# Design review: an antibody Fv against a bacterial DUF600 family protein

The surface covered by this antibody Fv lay across several strands of a bacterial DUF600 family protein and extended into an adjoining loop. It offered accessible backbone for hydrogen bonding, aromatic rings for packing, and charges of both signs. All structures and binding changes described here came from computation, not experiment.

Target sequence: MQVEEIYLKIGKEVFNAVQSDNWTEAKLYLEVTGDEGNSVVGYTGKYVENENFKHLSVRNIDNAIVDWVADLHKITTEGGNNQWNKAIFTLFPNGNFDTEFIWDQAWHDEIVKLSKS

Starting Fv: VH: QVQLVESGGGVVRPGRSLRLSCAASGFTFSSYSMNWVRQAPGKGLEWVAYISDDGSEIYYRDSVKGRFTISRDDSKNTLYLQMNSLRTEDTAVYYCARNLQIDLSSGYGPIIMDVWGLGTTVTVSS VL: DIVMTQSPLSLSVTPGEPASISCRSSQSLLGSFDLNYLDWYLQKPGHSPQLLIYLADLQASGVPDRFSGSGSGTEYTLKISRVEAEDVGVYYCMQSSQVPPTFGQGTKLEIK

Folding the sequences together gives this model.
């Protein structure tokens, strides 16, 4: 699956999960850990309504998003130079989106500690 | 319509026991983690205990551990707090509180209390 | 245990004017999903506490839009854009980053 198709699928799920007729942006927060082929993907979100933040309910998001995010992670980290373990996907009502990739070293180190116990 | 009502408070001497009950209505009780929070007269809020929706995770504040037992009976939509070996510093209004369901795709959510009961007063004095 | 420190401890406001309450934690409340595990509660006189804001900035159900939260890490702010008479009470911040969750000492808001 190409990166552009992955973004469209994520965007569709976020758009459908917003429970408001009057929103200005929605964010999906992603976390990825684990080995290649055994990735663990977590997600939650927020949206803005009338200048206030509301929880974006993830229970209505297609569980296939785990596979889409795992594929995105594999494609975007190919070559080893662009590692990330967190991302923020932002969607606007007009369909425009933005993605920020983040490397959280403290969280990585904590996960490594827990795996050795 | 969502409601929590505590009962079982009273006046007792130190070293005695009380059992608090919290009756829940207007929601699916078995789907929610629950908390007890107390407030001493003229003081702030103090978290006491937590029990997860399936009962598998239970936490207490250190000062009550070994003396207090949180439990739930989902068939009766009721949360309990058994308070043994009561001390004067346990004097407070006790609230039961429903934990907000926040759907993270993994693990239990944080302690966030979206519905609170009316409170029941416990007075421990000699 | 994480210590929560509120400022000011008492606040007197003319109706219609803004109010701001600060909360500082002894360690970062940043956790999973880059969320800040800080909540705000209001206890009106003679009433049980009610949730206003959770995870630093999320508006709880039924809470008026004039209430907003912000902050990250160790510093958090609750703002009321225009104070109303019904907003009187004691405001508490609480962290849920670690067990035991811990409250600030409270900020009493009164009307001038």
């Amino acid at each position: 699956m190409q990166v552009e198709e992955i973004y469209l699928k994520i965007g569709k799920e976020v758009f459908n999960a917003v429970q408001s007729d009057n929103w200005t942006e929605a964010k999906l927060y992603l976390e990825v850990t684990g080995d290649e082929g055994n990735s663990v993907v977590g997600y939650t979100g927020k949206y803005v309504e009338n200048e206030n933040f509301k929880h974006l309910s993830v229970r209505n998001i297609d569980n296939a998003i785990v596979d889409w995010v795992a594929d995105l992670h594999k494609i975007t980290t190919e070559g080893g130079n662009n590692q990330w373990n967190k991302a923020i996907f932002t969607l606007f009502p007009n369909g425009n989106f933005d993605t920020e990739f983040i490397w959280d070293q403290a969280w990585h180190d904590e996960i490594v500690k827990l795996s050795k116990s | 319509q969502v409601q929590l009502v505590e009962s079982g408070g009273g006046v007792v001497r130190p070293g005695r026991s009380l059992r608090l009950s919290c009756a829940a209505s207007g929601f699916t009780f078995s789907s929610y983690s629950m908390n007890w929070v107390r407030q001493a007269p003229g003081k702030g809020l103090e978290w006491v205990a937590y029990i997860s929706d399936d009962g598998s995770e239970i936490y207490y504040r250190d000062s009550v551990k070994g003396r207090f037992t949180i439990s739930r009976d989902d068939s009766k939509n009721t949360l309990y707090l058994q308070m043994n070996s009561l001390r004067t510093e346990d004097t407070a209004v006790y609230y039961c509180a429903r934990n907000l369901q926040i759907d993270l795709s993994s693990g239990y959510g944080p302690i966030i209390m979206d519905v609170w009961g009316l409170g029941t007063t416990v007075t421990v004095s000699s | 245990d994480i210590v929560m420190t509120q400022s000011p401890l008492s606040l007197s406001v003319t109706p219609g004017e803004p109010a701001s309450i600060s909360c500082r934690s002894s360690q970062s409340l940043l956790g999973s999903f880059d969320l800040n595990y800080l909540d705000w509660y209001l206890q009106k006189p003679g009433h049980s506490p009610q949730l206003l804001i959770y995870l630093a900035d999320l508006q709880a159900s039924g809470v008026p839009d004039r209430f907003s939260g912000s902050g990250s890490g160790t510093e958090y702010t609750l703002k009321i854009s225009r104070v109303e008479a019904e907003d009187v009470g004691v405001y508490y911040c609480m962290q849920s980053s670690q067990v035991p969750p811990t409250f600030g000492q409270g900020t009493k808001l009164e009307i001038k």

Numbering is sequential along each chain and follows no antibody scheme. Binder residues are marked heavy or light.

In the starting model, heavy CDR-H3 reached target Tyr43, Thr44, His55 and the loop from Ser57 to Arg59. Light CDR-L1 lay over target Glu31 and Gly42 to Thr44, while light CDR-L2 met target Lys46 and the strand from Asn52 to His55. Each design was made from the incumbent, the best sequence at that point, and compared with it.

## 1. Heavy S105I + light Q59I

Heavy Ser105 in CDR-H3 lay against target Tyr43 and hydrogen-bonded to its backbone. Light Gln59 in CDR-L2 touched target Asn52 and Lys54 and paired backbones with Phe53.

Following these mutations, the Fv was predicted to bind far less tightly, and the starting sequence remained the incumbent. The variant could not be placed reliably on the target. Isoleucine is branched and has no hydrogen-bonding side-chain group, so it may have fitted poorly at either site.

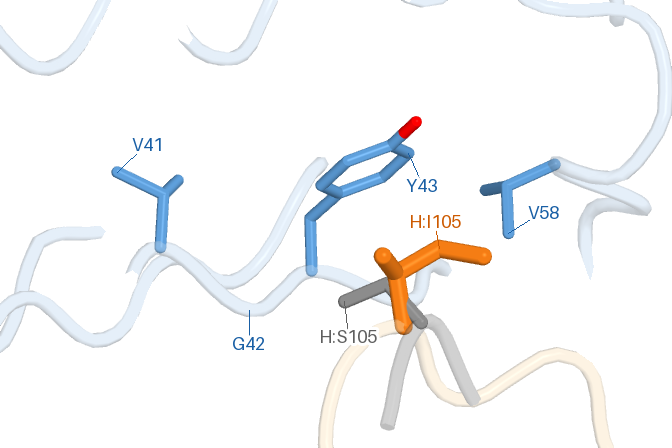
Heavy S105I is shown with the old side chain gray, the new one orange, and target Val41, Gly42, Tyr43 and Val58 blue. Throughout, dashed lines are the polar contacts of just the one model drawn; only those that persist from model to model count as bonds in the text.

## 2. Heavy Q101L + light P101A

Neither heavy Gln101 in CDR-H3 nor light Pro101 in CDR-L3 had a lasting contact with the target.

In our computational screen, this pair was predicted to leave binding about the same, and it was not kept. The leucine and alanine also stayed off the target, which probably explained the tolerance.

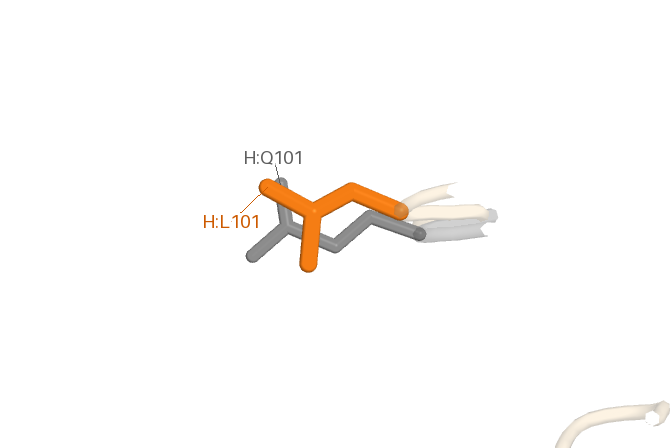
Heavy Q101L is shown, with no target residue near enough to draw.

## 3. Heavy D103Y + heavy S105G

Heavy Asp103 in CDR-H3 hydrogen-bonded to target His55 and Ser57 and to the backbone of Val58 and Arg59, and it rested against Val58. Heavy Ser105 engaged target Tyr43.

The bottom line on this pair was much poorer predicted binding, so the incumbent stood. No trustworthy complex emerged. A small carboxylate suits a loop lined with hydrogen-bond donors, and tyrosine probably could not replace it. Glycine also removed the serine hydroxyl, so the blame could not be assigned.

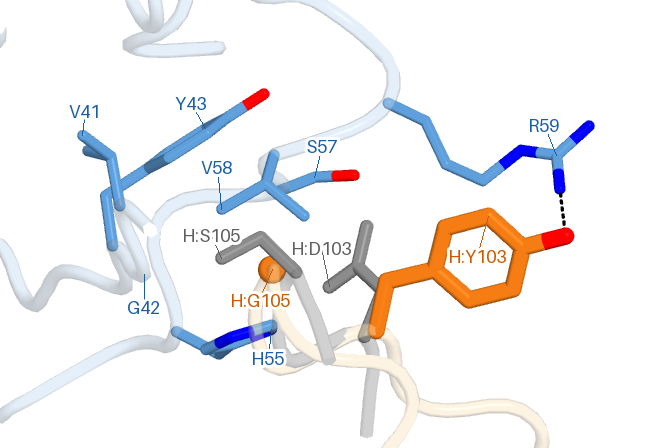
Heavy D103Y + S105G is shown with target Tyr43, His55, Ser57, Val58 and Arg59.

## 4. Heavy I111V + heavy I112A

These mutations shortened heavy Ile111 and Ile112, neighbours in CDR-H3 that had no steady hold on the target.

Following the change, the Fv was expected to bind more tightly, and this design became the incumbent. Neither new residue engaged the target, but heavy Asp103 gained a hydrogen bond from its backbone to target His55, and heavy Ser105 now lay against target Gly42. Less bulk may have let the loop settle closer, though neither mutation was tested alone.

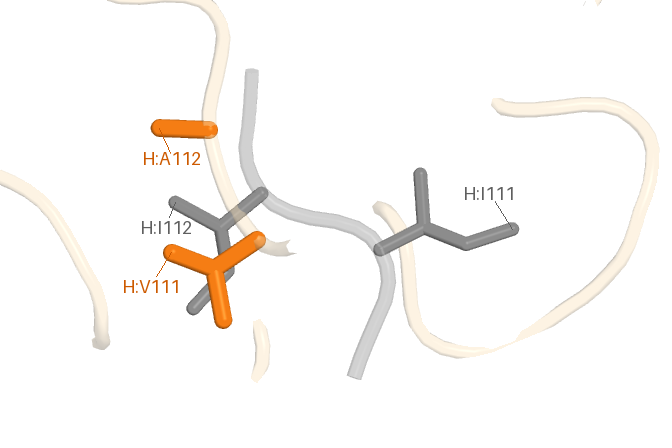
Heavy I111V + I112A is shown, with no target residue in drawing range.

## 5. Heavy I102L + heavy Y108P

In the incumbent's CDR-H3, heavy Ile102 rested on target His55. Heavy Tyr108 lay against target Arg59 and hydrogen-bonded to it.

Our screen predicted that the pair would weaken binding, and it was dropped. Neither replacement kept a steady contact. Heavy Asp103 lost its backbone bond to target His55, and heavy Ser105 lost its contact with target Gly42 and its backbone pairing with Tyr43. This spread suggested a shifted loop, through either leucine's different branching or proline's constrained backbone.

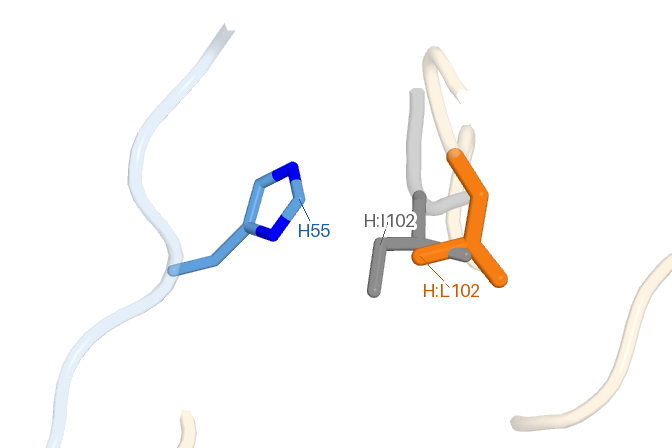
Heavy I102L is shown beside target His55.

## 6. Heavy Y108Q + light D57S

Heavy Tyr108 held target Arg59. Light Asp57 in CDR-L2 formed a salt bridge with target Lys46 and touched Phe53.

The bottom line here was far poorer computed binding, leaving the incumbent in place. The model found no dependable binding position. Serine cannot form a salt bridge and glutamine has no ring to lay against arginine, so two separate attachments may have weakened together.

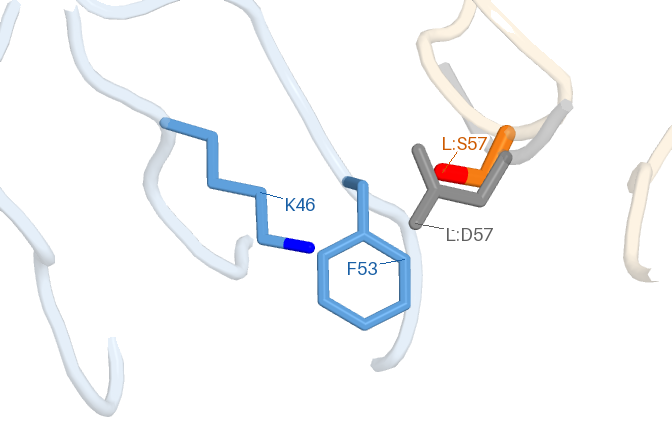
Light D57S is shown with target Lys46 and Phe53.

## 7. Heavy L104V + light F33S

Heavy Leu104 in CDR-H3 touched target Thr44, and light Phe33 in CDR-L1 covered target Gly42, Tyr43 and Thr44.

Following these mutations, the Fv was predicted to bind much less tightly, and neither was retained. Its position on the target was uncertain. Target Gly42, having no side chain, leaves a flat patch that suits an aromatic ring. Serine probably left that patch uncovered, while the shorter valine may have fallen short of target Thr44.

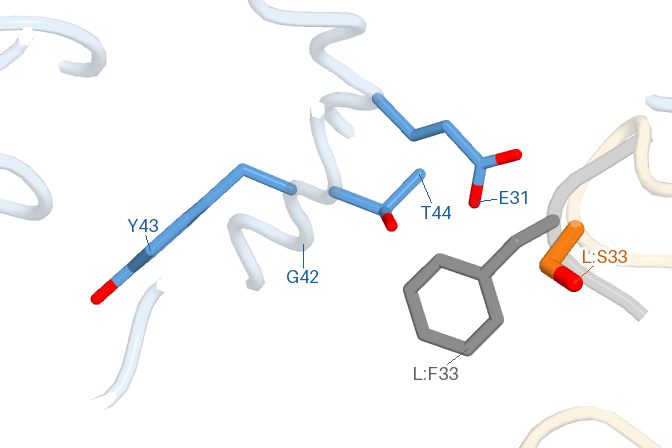
Light F33S, with the variant laid onto the earlier design's pose, is shown with target Glu31, Gly42, Tyr43 and Thr44.

## 8. Heavy D103Y + light F33Q

Heavy Asp103 hydrogen-bonded to target His55, Ser57 and the Arg59 backbone, while light Phe33 lay over target Gly42 to Thr44.

In our screen, the pair was predicted to weaken binding greatly, and it was discarded. No reliable contacts could be read. As in design 3, tyrosine may have crowded a small polar site, and here glutamine also replaced a flat hydrophobic face with a flexible polar chain.

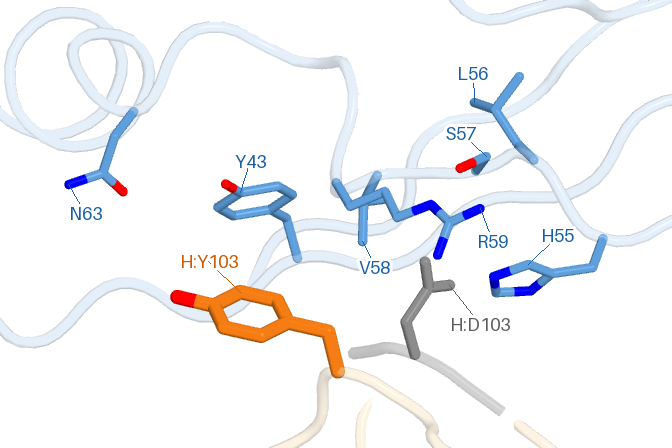
Heavy D103Y is shown with target Tyr43, His55 to Arg59, and Asn63.

## 9. Heavy S56D + heavy Y108P

Heavy Ser56 in CDR-H2 made no persistent target contact, whereas heavy Tyr108 packed against and hydrogen-bonded to target Arg59.

The bottom line was poorer predicted binding, and the incumbent held. Neither new residue engaged the target. Designs 5 and 9 shared heavy Y108P and a similar decline, which pointed to the loss of tyrosine or the constraint of proline, without isolating either.

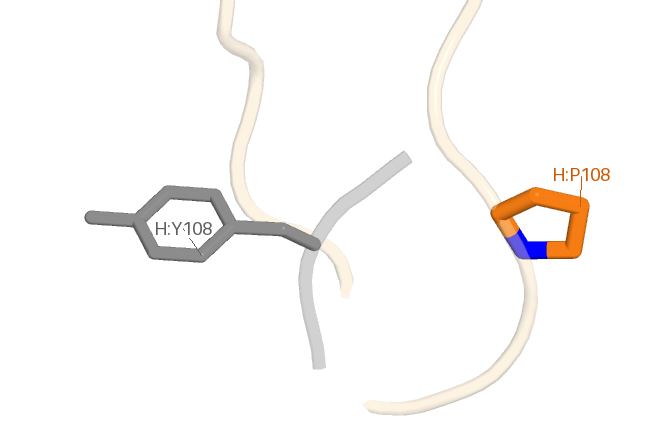
Heavy Y108P is shown with the old binder laid onto the new pose and no target residue close enough to draw.

## 10. Heavy D103A + light F33H

Heavy Asp103 supplied hydrogen bonds around target Ser57, and light Phe33 covered the target strand at Gly42 to Thr44.

Following this pair, the Fv was expected to bind far less tightly, so it was set aside. The complex could not be modelled with confidence. Alanine adds no bulk but removes the carboxylate, and histidine keeps a ring but makes it smaller and more polar. Either loss could have been responsible.

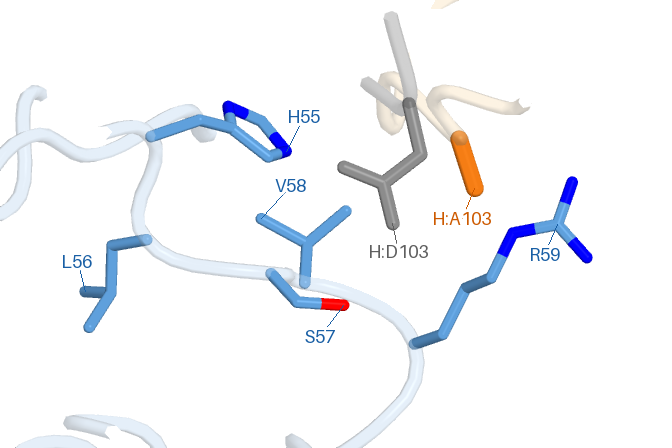
Heavy D103A is shown with target His55 to Arg59.

## 11. Light D34Y + light D57F

Light Asp34 in CDR-L1 formed a salt bridge with target Lys86 but also sat near the like charges of target Glu31 and Asp104. Light Asp57 paired with target Lys46 and touched Phe53.

Our screen predicted sharply weakened binding, and the incumbent was unchanged. No convincing pose was found. The mutations removed the acid from both salt bridges and introduced large rings, so lost attraction and crowding were both plausible causes.

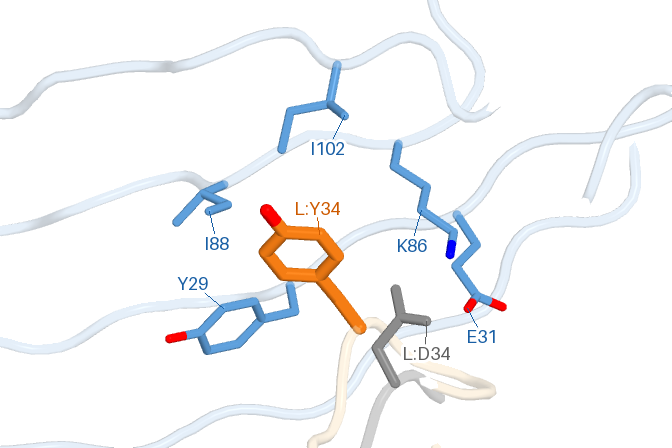
Light D34Y is shown with target Tyr29, Glu31, Lys86, Ile88 and Ile102.

## 12. Heavy Y108L + light L58E

Heavy Tyr108 engaged target Arg59. Light Leu58 in CDR-L2 nestled among target Lys46, Phe53, Lys54 and His55.

The bottom line on these mutations was much poorer modelled binding, and they were not carried forward. Light Glu58 kept the packing except at target Lys54, formed a salt bridge with Lys46, and hydrogen-bonded to the His55 side chain and backbone. Heavy Leu108 made no steady contact. Heavy Asp103 gained a backbone bond to target Thr44, while heavy Ser105 left target Gly42.

The new polar contacts did not explain the decline. The cost of partly burying a charge, together with losing target Arg59, may have outweighed them.

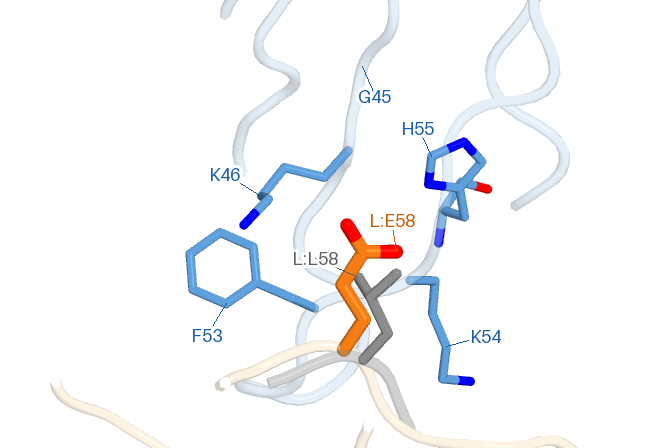
Light L58E is shown with target Gly45, Lys46, Phe53, Lys54 and His55.

## 13. Heavy D103T + heavy S105G

Heavy Asp103 bonded to target His55, Ser57 and Arg59. Heavy Ser105 touched target Gly42 and Tyr43 and held the Tyr43 backbone through both its hydroxyl and its own backbone.

Following these mutations, the Fv was predicted to bind much more weakly, and the incumbent stayed. The variant had no well-defined placement. Threonine is small and polar but may not substitute for a carboxylate, while glycine removed a hydroxyl and may have loosened the loop.

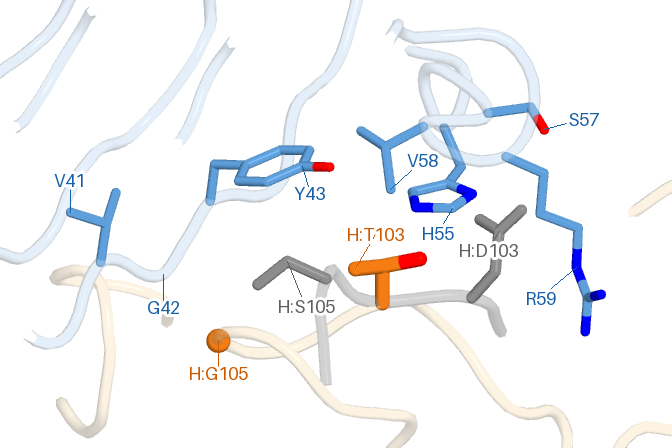
Heavy D103T + S105G is shown with target Val41 to Tyr43, His55, and Ser57 to Arg59.

## 14. Heavy G109I + light D34G

Heavy Gly109 in CDR-H3 had no lasting target contact. Light Asp34 bridged to target Lys86, close to the target acids Glu31 and Asp104.

In our screen, this pair was predicted to strengthen binding greatly, and it became the incumbent. Heavy Ile109 stayed off the target, light Gly34 only grazed target Glu31, and light Gln59 lost its contact with target Lys54.

New contacts therefore did not account for the gain. Relieving repulsion may have been worth more than the salt bridge, or isoleucine may have stiffened CDR-H3. Design 11 had also removed light Asp34, but its bulky tyrosine and the loss of light Asp57 could have masked any benefit.

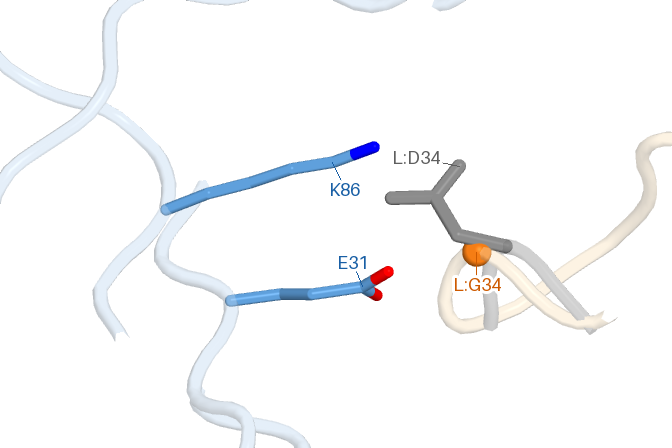
Light D34G is shown with target Glu31 and Lys86.

## 15. Heavy Q101D + light P101Y

Heavy Gln101 and light Pro101 still made no persistent contact with the target.

The bottom line was that predicted binding was essentially unaffected, so the incumbent remained. Neither the aspartate nor the tyrosine engaged the target. Together with design 2, this suggested that both positions tolerated varied chemistry.

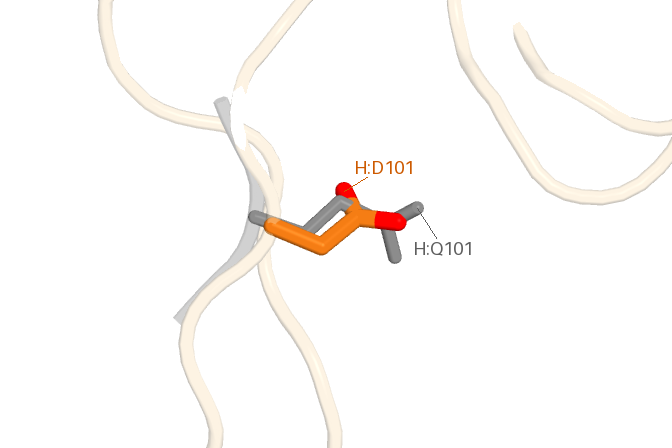
Heavy Q101D is shown, with no target residue near enough to appear.

## 16. Heavy S105A + light D57L

Heavy Ser105 lay on target Gly42 and Tyr43 and bonded to the Tyr43 backbone. Light Asp57 paired with target Lys46 beside Phe53.

Following this pair, the Fv was expected to bind far less tightly, and it was rejected. No reliable complex was obtained. Both replacements were close to the originals in size, so the missing hydroxyl or charge was a likelier cause than crowding.

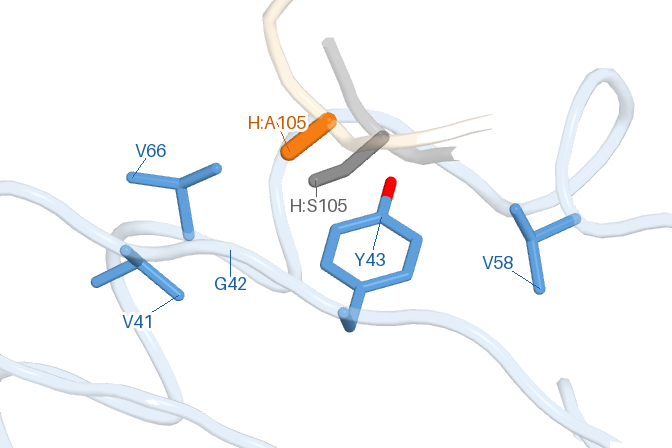
Heavy S105A is shown with target Val41, Gly42, Tyr43, Val58 and Val66.

## The best design and what the target favors

Design 14 was the best overall, carrying heavy G109I + I111V + I112A and light D34G. Its interface was modelled with confidence, and it was predicted to bind far better than the starting Fv.

Final sequence: VH: QVQLVESGGGVVRPGRSLRLSCAASGFTFSSYSMNWVRQAPGKGLEWVAYISDDGSEIYYRDSVKGRFTISRDDSKNTLYLQMNSLRTEDTAVYYCARNLQIDLSSGYIPVAMDVWGLGTTVTVSS VL: DIVMTQSPLSLSVTPGEPASISCRSSQSLLGSFGLNYLDWYLQKPGHSPQLLIYLADLQASGVPDRFSGSGSGTEYTLKISRVEAEDVGVYYCMQSSQVPPTFGQGTKLEIK

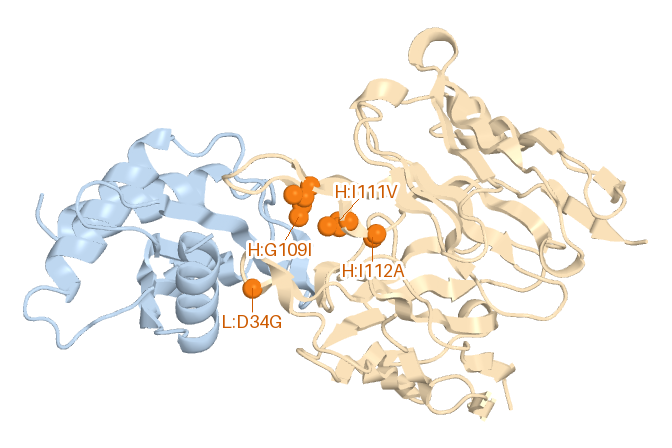
The whole final complex is shown with the target pale blue, the binder pale orange, and side chains that differ from the start as orange spheres.

Because mutations always came in pairs, the preferences at single positions are inferences. In CDR-H3, the predictions favored compact polar side chains that could reach target backbone: heavy Asp103 at the target's His55 to Arg59 stretch, and heavy Ser105 at target Tyr43. Around them, hydrophobic heavy Ile102 and Leu104 covered target His55 and Thr44, and heavy Tyr108 bonded to target Arg59.

On the light chain, they favored the aromatic Phe33 over target Gly42 to Thr44, the acidic Asp57 opposite target Lys46, and the hydrophobic Leu58 beside target Phe53. Light Gln59 paired backbones with target Phe53, and light Asp65, a framework residue that was never varied, bonded to target Asn52.

The predicted gains came from outside this core, with smaller residues at heavy 111 and 112, and with isoleucine at heavy 109 alongside glycine at light 34. The predictions argued against stripping the core's polar groups, shrinking its hydrophobic cover, putting proline at heavy 108 or placing an acid at light 58.